Q: What is the target?

A: It is Lsai_1036, a UPF0125 protein from Legionellaceae, possibly just one domain of it. The site combines a helical patch with neighboring loops, and the binder is an antibody Fv. Structures and binding effects alike are computed estimates, untested by experiment.

Q: Here is the target sequence: MIKVEVVYVPVTKAVVHRALDLKPGATVSDALHASEIYEIHPETRGYSVGIFSKQVSLAHVLKEGDRIEIYRPLILDPKESRRKKANVLSEKNKI

And here is the starting Fv: VH: QVQLKESGPGLVAPSQSLSITCTVSGFSLTDYGVHWVRQPPGKGLEWLGVILDDEDKQYNSALMSRLSINRDNSKSQVFLKLNSLQTDDTAIYYCARMDTWTTLALDYWGQGTLVTVSA VL: DIQMTQSPASLSASVGETVTITCRASENIYDRLAWYQHKQGKSPQLLVYNAKDLAEGVPSRFSGSGSGTQFSLKINSLQPEDFGSYYCQHIYGGRHTFGGGTKLEIK

The two are predicted to dock like this:
């Protein structure tokens, strides 16, 4: 088993901090589902996540001691935000 | 336009090694995972392994002693190598793309390439 | 490793009927499941991800359901082009194994 944490700081509510024991090879997606964060804070569906302040994909394989941080949407540079959104929509539309 | 295409040897003798190349276009290997899946004649789909957008790898536990997956980002290519071939390694081999940021599902597939392992 | 048990292994149905295919996971995989259609001589195609979300371009007569260890794919008003094989795949963890498949024959 590996020990990991999921952390989320809502705007107006208490910090959510969930400690988890997962099988070796577990991913960020697995930890998010095991933490039940989507049930407790449904707004977190689709939020970006990071480990040690670096954004990671949902497929990222976890290591012992990883702390997954769920990021509230930030006010981003409009140009950067438009580029990221356009790229995601372009890839989805090709399907 | 997203495309994947497998290129393999067709016929290979037992005990030798299989090498298959998946050439991709329309996306960057640094943004998506690529999986390998095979289908033996008359059987179902068998997952072989994945190379992720960050180059981390996972293999089918039954095959991991014989299997390796690598890539060359500059050529937009992913490579499957399977050693110590047996006749039951005969299959159609597919590569497929995984969206590591949203679905984690295999949204685009190559056309597949048949590999026959026969003396 | 997580085992996916898919049933039935084969089934026959007439155009216009409704069919249901099931998958059982050996442990809780939450909603981490995809469904694929595979027709003879073609590549597999994604139908459903996240257990219930239809992929782009998939007809609404397909629907996925379930969570945890029990999942279903339902095809309403079966069409001639729906004949073929169907596979579930779990996407929990790093190893994404398939179910044994279901061959759907139109009769």
């Amino acid at each position: 088993m590996i020990k990991v944490e999921v952390v989320y700081v809502p705007v107006t509510k208490a910090v959510v901090h969930r400690a988890l024991d997962l099988k070796p090879g577990a991913t960020v997606s697995d930890a998010l589902h095991a933490s039940e964060i989507y049930e407790i804070h449904p707004e977190t569906r689709g939020y970006s996540v990071g480990i040690f302040s670096k954004q990671v994909s949902l497929a990222h394989v976890l290591k012992e001691g990883d702390r997954i941080e769920i990021y509230r949407p930030l006010i981003l540079d409009p140009k950067e935000s438009r580029r990221k959104k356009a790229n995601v929509l372009s890839e989805k539309n090709k399907i | 336009q997203v495309q994947l295409k497998e290129s393999g040897p067709g016929l290979v003798a037992p005990s030798q090694s299989l090498s298959i190349t998946c050439t991709v276009s329309g996306f960057s290997l640094t943004d998506y995972g690529v999986h390998w899946v095979r289908q033996p004649p008359g059987k179902g789909l068998e997952w072989l392994g994945v190379i992720l957008d960050d180059e981390d790898k996972q293999y089918n536990s039954a095959l991991m002693s014989r299997l390796s997956i690598n890539r060359d980002n500059s050529k937009s290519q992913v490579f499957l190598k399977l050693n110590s071939l047996q006749t039951d390694d005969t299959a159609i081999y597919y590569c497929a793309r995984m969206d590591t940021w949203t679905t984690l599902a295999l949204d685009y597939w190559g056309q597949g390439t048949l590999v026959t392992v026969s003396a | 490793d997580i085992q996916m048990t898919q049933s039935p292994a084969s089934l026959s149905a007439s155009v216009g009927e409704t069919v249901t295919i099931t998958c059982r996971a050996s442990e809780n995989i939450y909603d981490r499941l995809a469904w694929y259609q595979h027709k003879q001589g073609k590549s597999p195609q994604l139908l459903v991800y996240n257990a219930k979300d239809l992929a782009e371009g998939v007809p609404s007569r397909f629907s996925g359901s379930g969570s945890g260890t029990q999942f279903s794919l339902k095809i309403n008003s079966l069409q001639p082009e729906d004949f073929g094989s169907y596979y579930c795949q779990h996407i929990y963890g790093g190893r994404h194994t398939f179910g044994g498949g279901t061959k759907l024959e139109i009769k």

How do they meet?

A: Numbering is sequential along each chain; binder residues carry VH or VL, and bare residues are the target's. VH lies against the loop from Q55 to A59, where VH T100 makes a backbone hydrogen bond with L58. VL covers helical S29, D30, H33 and A34, and VL E27 forms a salt bridge with K23. Each step is compared with the incumbent, the best design so far.

Q: VH L104, in CDR-H3, packs against L58 and A59. What would you expect from VH L104W?

A: Expect much weaker binding. The model cannot place this variant reliably, so its contacts are unknown. The indole may be too bulky for the space leucine fills.

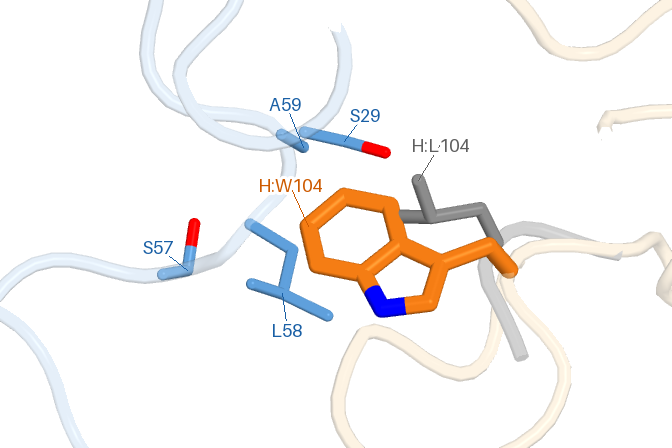
VH L104W overlaid on the earlier pose near S29, L58 and A59, with the old side chain gray, the new one orange and target residues blue. The close-ups each come from a single predicted structure, whose polar contacts are dashed; the description keeps to bonds found in a majority of the models.

Q: VH W101, also in CDR-H3, rests on Q55, V56 and S57. After VH W101I, does predicted binding go down?

A: Yes, it goes down. Isoleucine trades that loop for R83. Meanwhile VH D53 hydrogen-bonds to S57, VH L104 reaches S29, and VL G94 makes a backbone bond with G25. Those gains apparently fall short, and a side chain branched so near its backbone may fit poorly here.

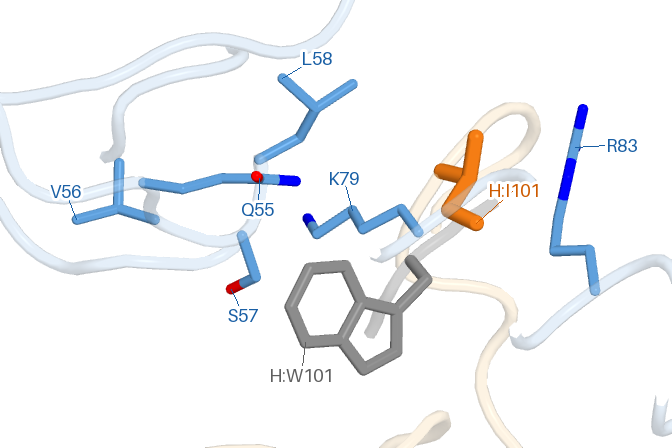
VH W101I with Q55, V56, S57 and R83.

Q: VL Y49 is a framework residue with no consistent target contact. Would VL Y49W lose grip?

A: Yes, its predicted grip loosens. Tryptophan makes no lasting contact either. VH W101 picks up R83 and VH L104 picks up S29, but VH L52 leaves A59, so the effect is probably indirect.

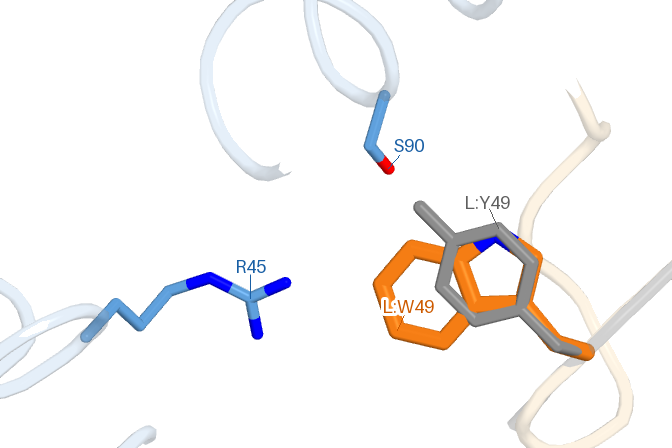
VL Y49W near R45 and S90, with the old binder overlaid on the new pose.

Q: VH D53, in CDR-H2, only grazes S57. Would you call VH D53W a stronger or weaker binder?

A: Much weaker, by prediction, and no dependable pose emerges. A light contact need not mean spare room: a large ring may crowd a spot suited to a small polar group.

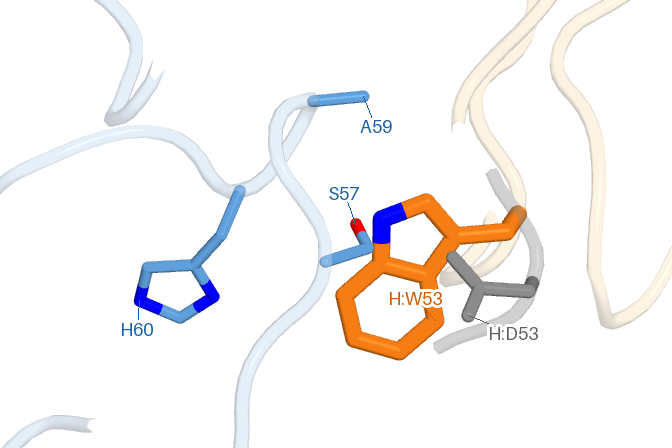
VH D53W with S57, A59 and H60.

Q: In CDR-H2, VH L52 packs against A59 and VH D54 brushes H60. In CDR-L1, VL Y30 covers H33 and A34, while VL R32 hydrogen-bonds to S29 and leans on H33. What would you expect from VH L52S/D54N with VL Y30S/R32F?

A: Expect far weaker binding, again without a trustworthy pose. The serines remove packing surface from both chains, which may matter, but no single mutation can be blamed.

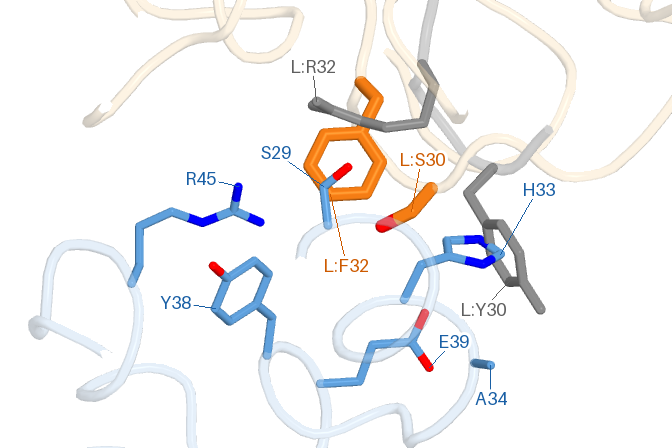
VL Y30S/R32F with S29, H33, A34 and R45.

Q: VH D107, in CDR-H3, has no regular target contact. Does VH D107Y lower predicted binding?

A: Yes, it does. Tyrosine reaches I95 at the target's tail, but the pose moves, and VH T100 loses both its backbone bond with L58 and its packing on A59. That looks like a poor exchange of a central contact for a peripheral one.

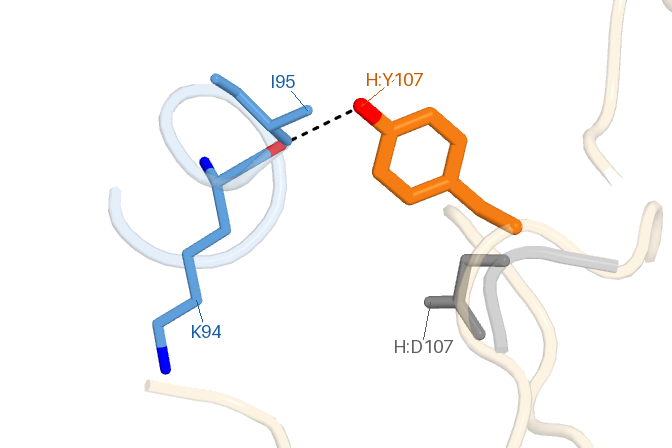
VH D107Y with K94 and I95.

Q: VL Y92, in CDR-L3, packs against D30. Would VL Y92N lose grip?

A: No, its modeled grip stays about the same, and the incumbent stands. Asparagine just skims T27. The binder repositions, losing the VL G93 backbone bond to D30 and the VH T100 contact with A59. The aromatic ring seems dispensable, though the contacts do not explain why these losses cost so little.

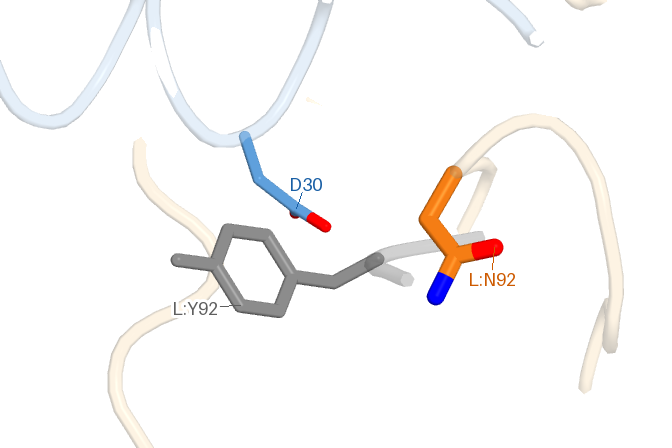
VL Y92N beside D30.

Q: Starting again from tyrosine against D30, is VL Y92M stronger or weaker?

A: Stronger in the prediction, and it becomes the incumbent. Methionine still packs against D30, in a shifted pose. Its flexible chain may let the surfaces settle together better, but no new contact accounts for the gain.

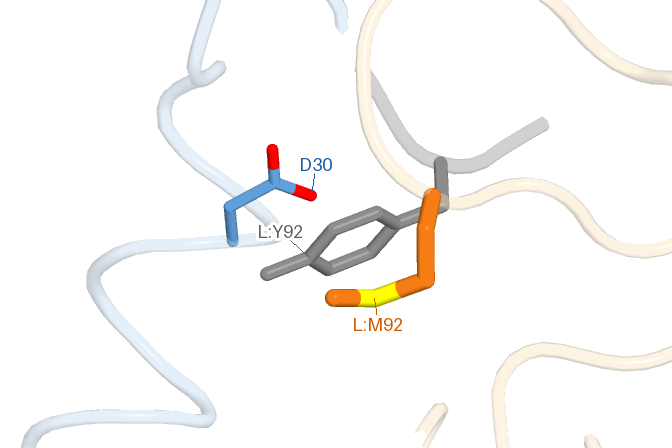
VL Y92M beside D30.

Q: With VL M92 in place and VH L104 still on L58 and A59, what would you expect from VH L104S?

A: Expect much weaker binding. Serine hydrogen-bonds to S29 but abandons leucine's partners. As the pose changes, VH W101 leaves Q55 and V56, and VL Y30 moves from H33 to L22. Added packing by VL E27 on K23 and VL D31 on H33 apparently cannot replace the lost hydrophobic filling.

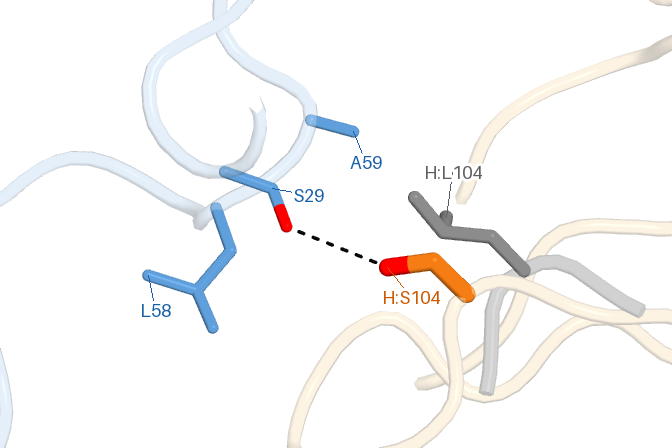
VH L104S with S29, L58 and A59.

Q: VH W101 still lies along Q55, V56 and S57. After VH W101Y, does predicted binding fall?

A: No, it stays about level, so tryptophan remains. The binder shifts, and tyrosine keeps V56 and S57 while releasing Q55. A smaller ring seems sufficient.

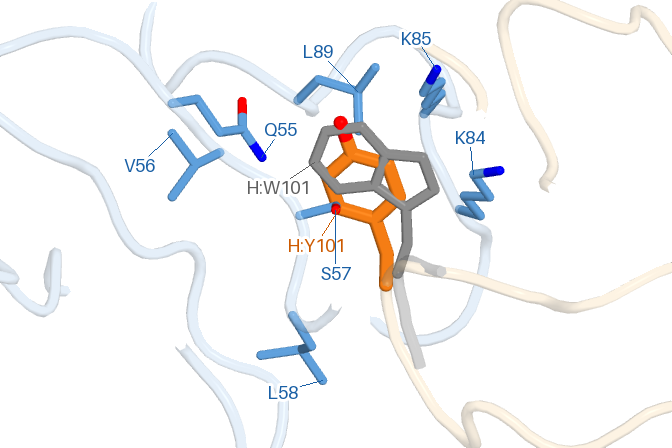
VH W101Y with Q55, V56, S57 and L58.

Q: VL R32 now hydrogen-bonds to S29 and H33, and packs against the latter. Would VL R32M lose grip?

A: No, its predicted grip tightens, giving a new incumbent. Methionine lies across S29, D30 and H33. The pose adjusts and VL N50 hydrogen-bonds to R45, while VH T100 leaves A59 and VL M92 leaves D30. Plausibly, arginine's hydrogen bonds did not repay the cost of stripping water from its charge, whereas methionine covers the helix without that penalty.

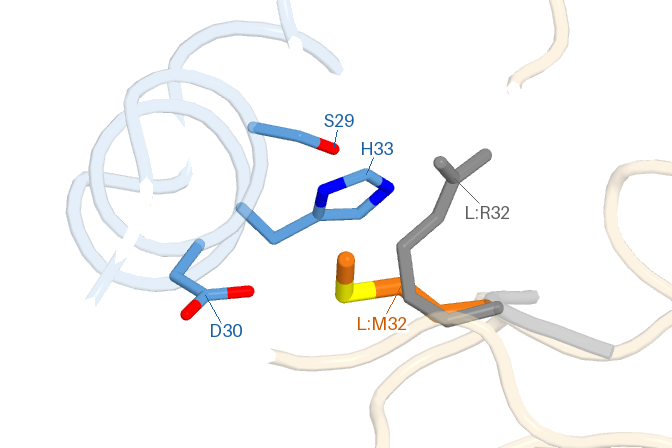
VL R32M with S29, D30 and H33.

Q: VH L52 packs against A59, VH D54 grazes H60, and VH Q58, also in CDR-H2, has no stable contact. VH T100 touches S57 and bonds with the L58 backbone. Is VH L52N/D54E/Q58F/T100V stronger or weaker?

A: Stronger, as modeled, and the whole set enters the incumbent. VH N52 hydrogen-bonds to the A59 backbone, and the longer VH E54 bonds with and packs against H60. VH F58 covers G25 and V61, while VH V100 adds A59 to threonine's contacts. In the altered pose, VH D53 bonds to S57 and VH D56 meets V61. The wider mix of polar and nonpolar contacts probably helps, but no mutation can be credited alone.

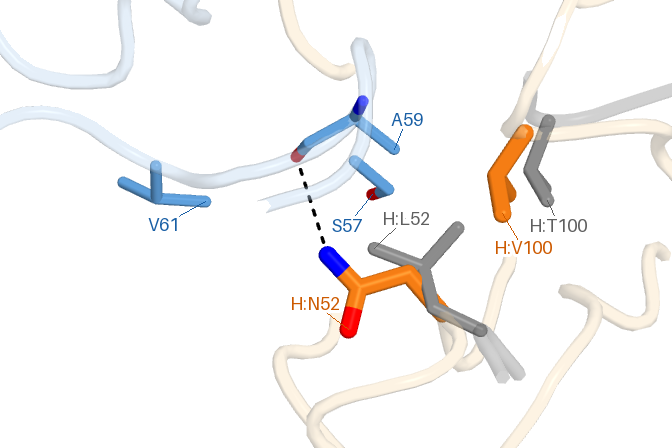
VH L52N/T100V with S57, A59 and V61.

Q: VL G93, in CDR-L3, hydrogen-bonds to D30 through its backbone. What would you expect from VL G93Y?

A: Expect roughly unchanged binding, so glycine stays. Tyrosine preserves that bond, adds one to the K23 backbone, and packs against K23, A26 and D30. These contacts bring no evident benefit, perhaps because the loop gives up glycine's conformational freedom.

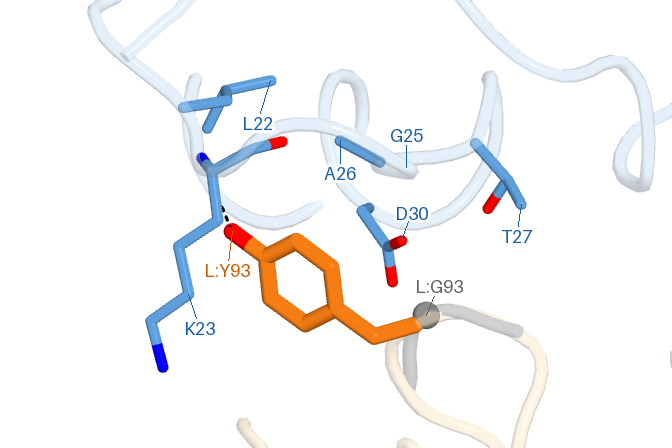
VL G93Y with K23, A26 and D30.

Q: VH W101 now rests on V56 and S57. Does VH W101L reduce predicted binding?

A: No, it holds about level, and the incumbent is kept. Leucine merely brushes L58, so a ring seems unnecessary in this design. Isoleucine's earlier setback could reflect its different branching, or the interface before CDR-H2 gained contacts.

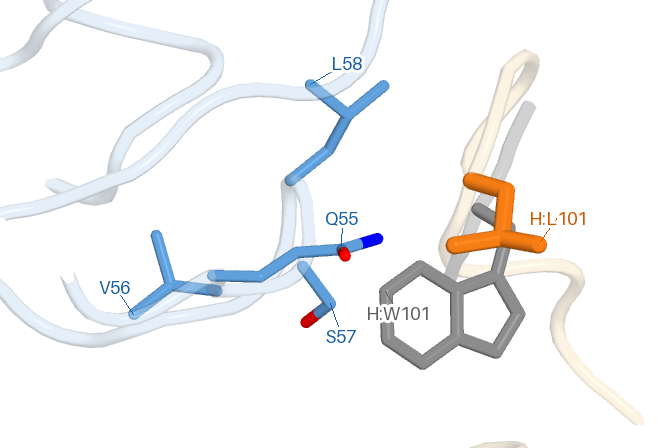
VH W101L with V56, S57 and L58.

Q: VH L104 still contacts L58 and A59. In the present incumbent, would VH L104W lose grip?

A: Yes, its predicted grip loosens greatly. This time there is a pose: tryptophan keeps both partners and also packs against and hydrogen-bonds to S29. VH N52 gains packing on A59, and VL N50 on R45. The contacts alone do not explain the drop, though crowding would fit both tryptophan results.

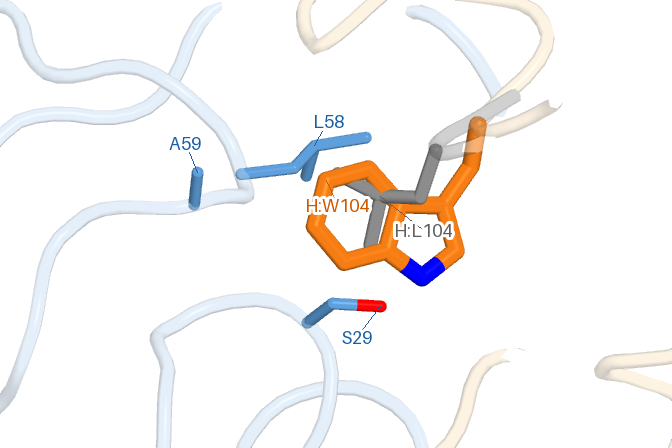
VH L104W with S29, L58 and A59.

Q: Replacing that same leucine on L58 and A59, is VH L104P stronger or weaker?

A: Weaker, according to the model. Proline holds no lasting contact with the target. It is nonpolar but probably too short, and it may also constrain CDR-H3.

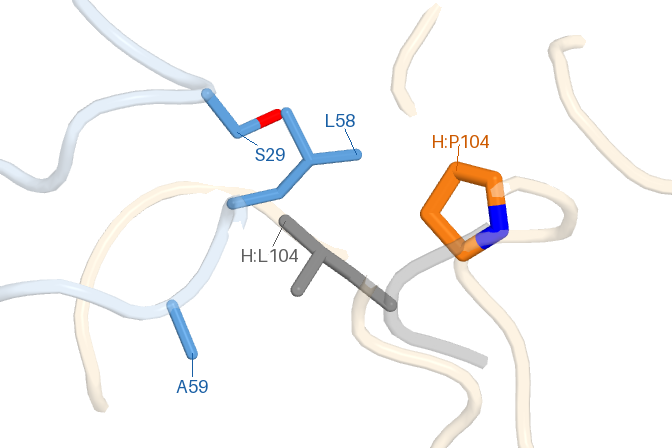
VH L104P with S29, L58 and A59.

Q: VH D53 bonds to S57, VH F58 covers G25 and V61, and VH V100 packs against S57 and A59 while bonding with L58. VL Y30 lies on H33 and A34. What would you expect from VH D53T/F58L/V100M with VL Y30F?

A: Expect weaker binding. VH M100 and VL F30 retain their predecessors' contacts, but VH T53 and VH L58 disengage, and VH N52 loses its bond to the A59 backbone. The thinner CDR-H2 interface is the likely cause, although the mutations are not separated.

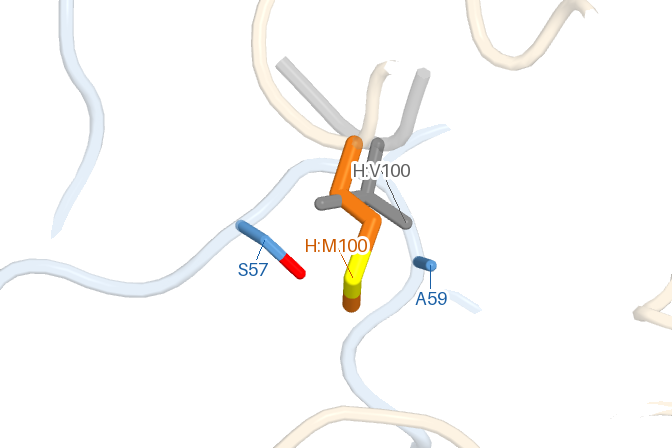
VH V100M with S57 and A59.

Q: With VH L104 against L58 and A59, does VH L104F bring predicted binding down?

A: Yes, it comes down. Phenylalanine keeps both partners and adds S29, and VH N52 packs against A59, but VL D31 ends up near the like-charged E39. Repulsion may contribute, and the ring may simply fit less well than leucine.

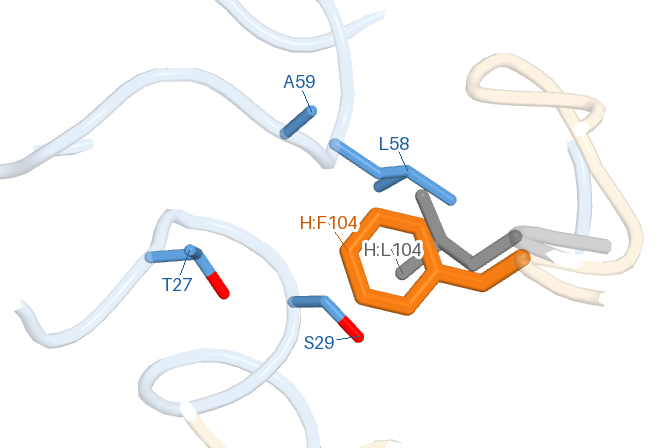
VH L104F with S29, L58 and A59.

Q: Which design is best overall?

A: The incumbent carrying VH L52N/D54E/Q58F/T100V and VL R32M/Y92M. It is predicted to bind far better than the start, with a confidently modeled interface.

Its sequence is: VH: QVQLKESGPGLVAPSQSLSITCTVSGFSLTDYGVHWVRQPPGKGLEWLGVINDEEDKFYNSALMSRLSINRDNSKSQVFLKLNSLQTDDTAIYYCARMDVWTTLALDYWGQGTLVTVSA VL: DIQMTQSPASLSASVGETVTITCRASENIYDMLAWYQHKQGKSPQLLVYNAKDLAEGVPSRFSGSGSGTQFSLKINSLQPEDFGSYYCQHIMGGRHTFGGGTKLEIK

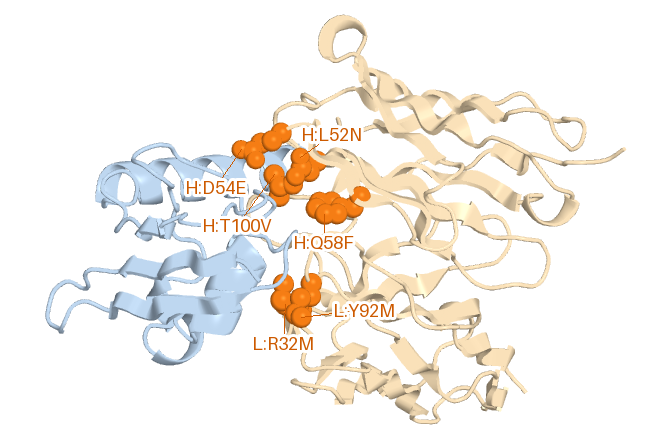
The final complex, with the target pale blue, the binder pale orange and side chains changed from the start as orange spheres.

Q: What does this target want from a binder?

A: Against L58 and A59, the predictions favor a medium-sized aliphatic side chain: leucine at VH 104 beats serine, proline, phenylalanine and tryptophan. They also favor keeping the backbone bond from VH 100 to L58. VH 101 is more forgiving, accepting tyrosine or leucine in the designs tried, though isoleucine fares worse.

In CDR-H2, they favor polar partners for S57, the A59 backbone and H60, from VH D53, VH N52 and VH E54, with VH F58 over G25 and V61. The evidence supports these and VH V100 as a group.

On the helix, they favor flexible, uncharged methionine at VL 32, and also at nearby VL 92, although that one ends without a steady contact. The favored design keeps VL Y30 on H33 and A34, the VL G93 backbone bond to D30, and salt bridges from VL E27 to K23 and VL D31 to R45.

They argue against tryptophan at VH 53 or VL 49, tyrosine at VH 107, and choosing a larger side chain merely because it touches more of the target.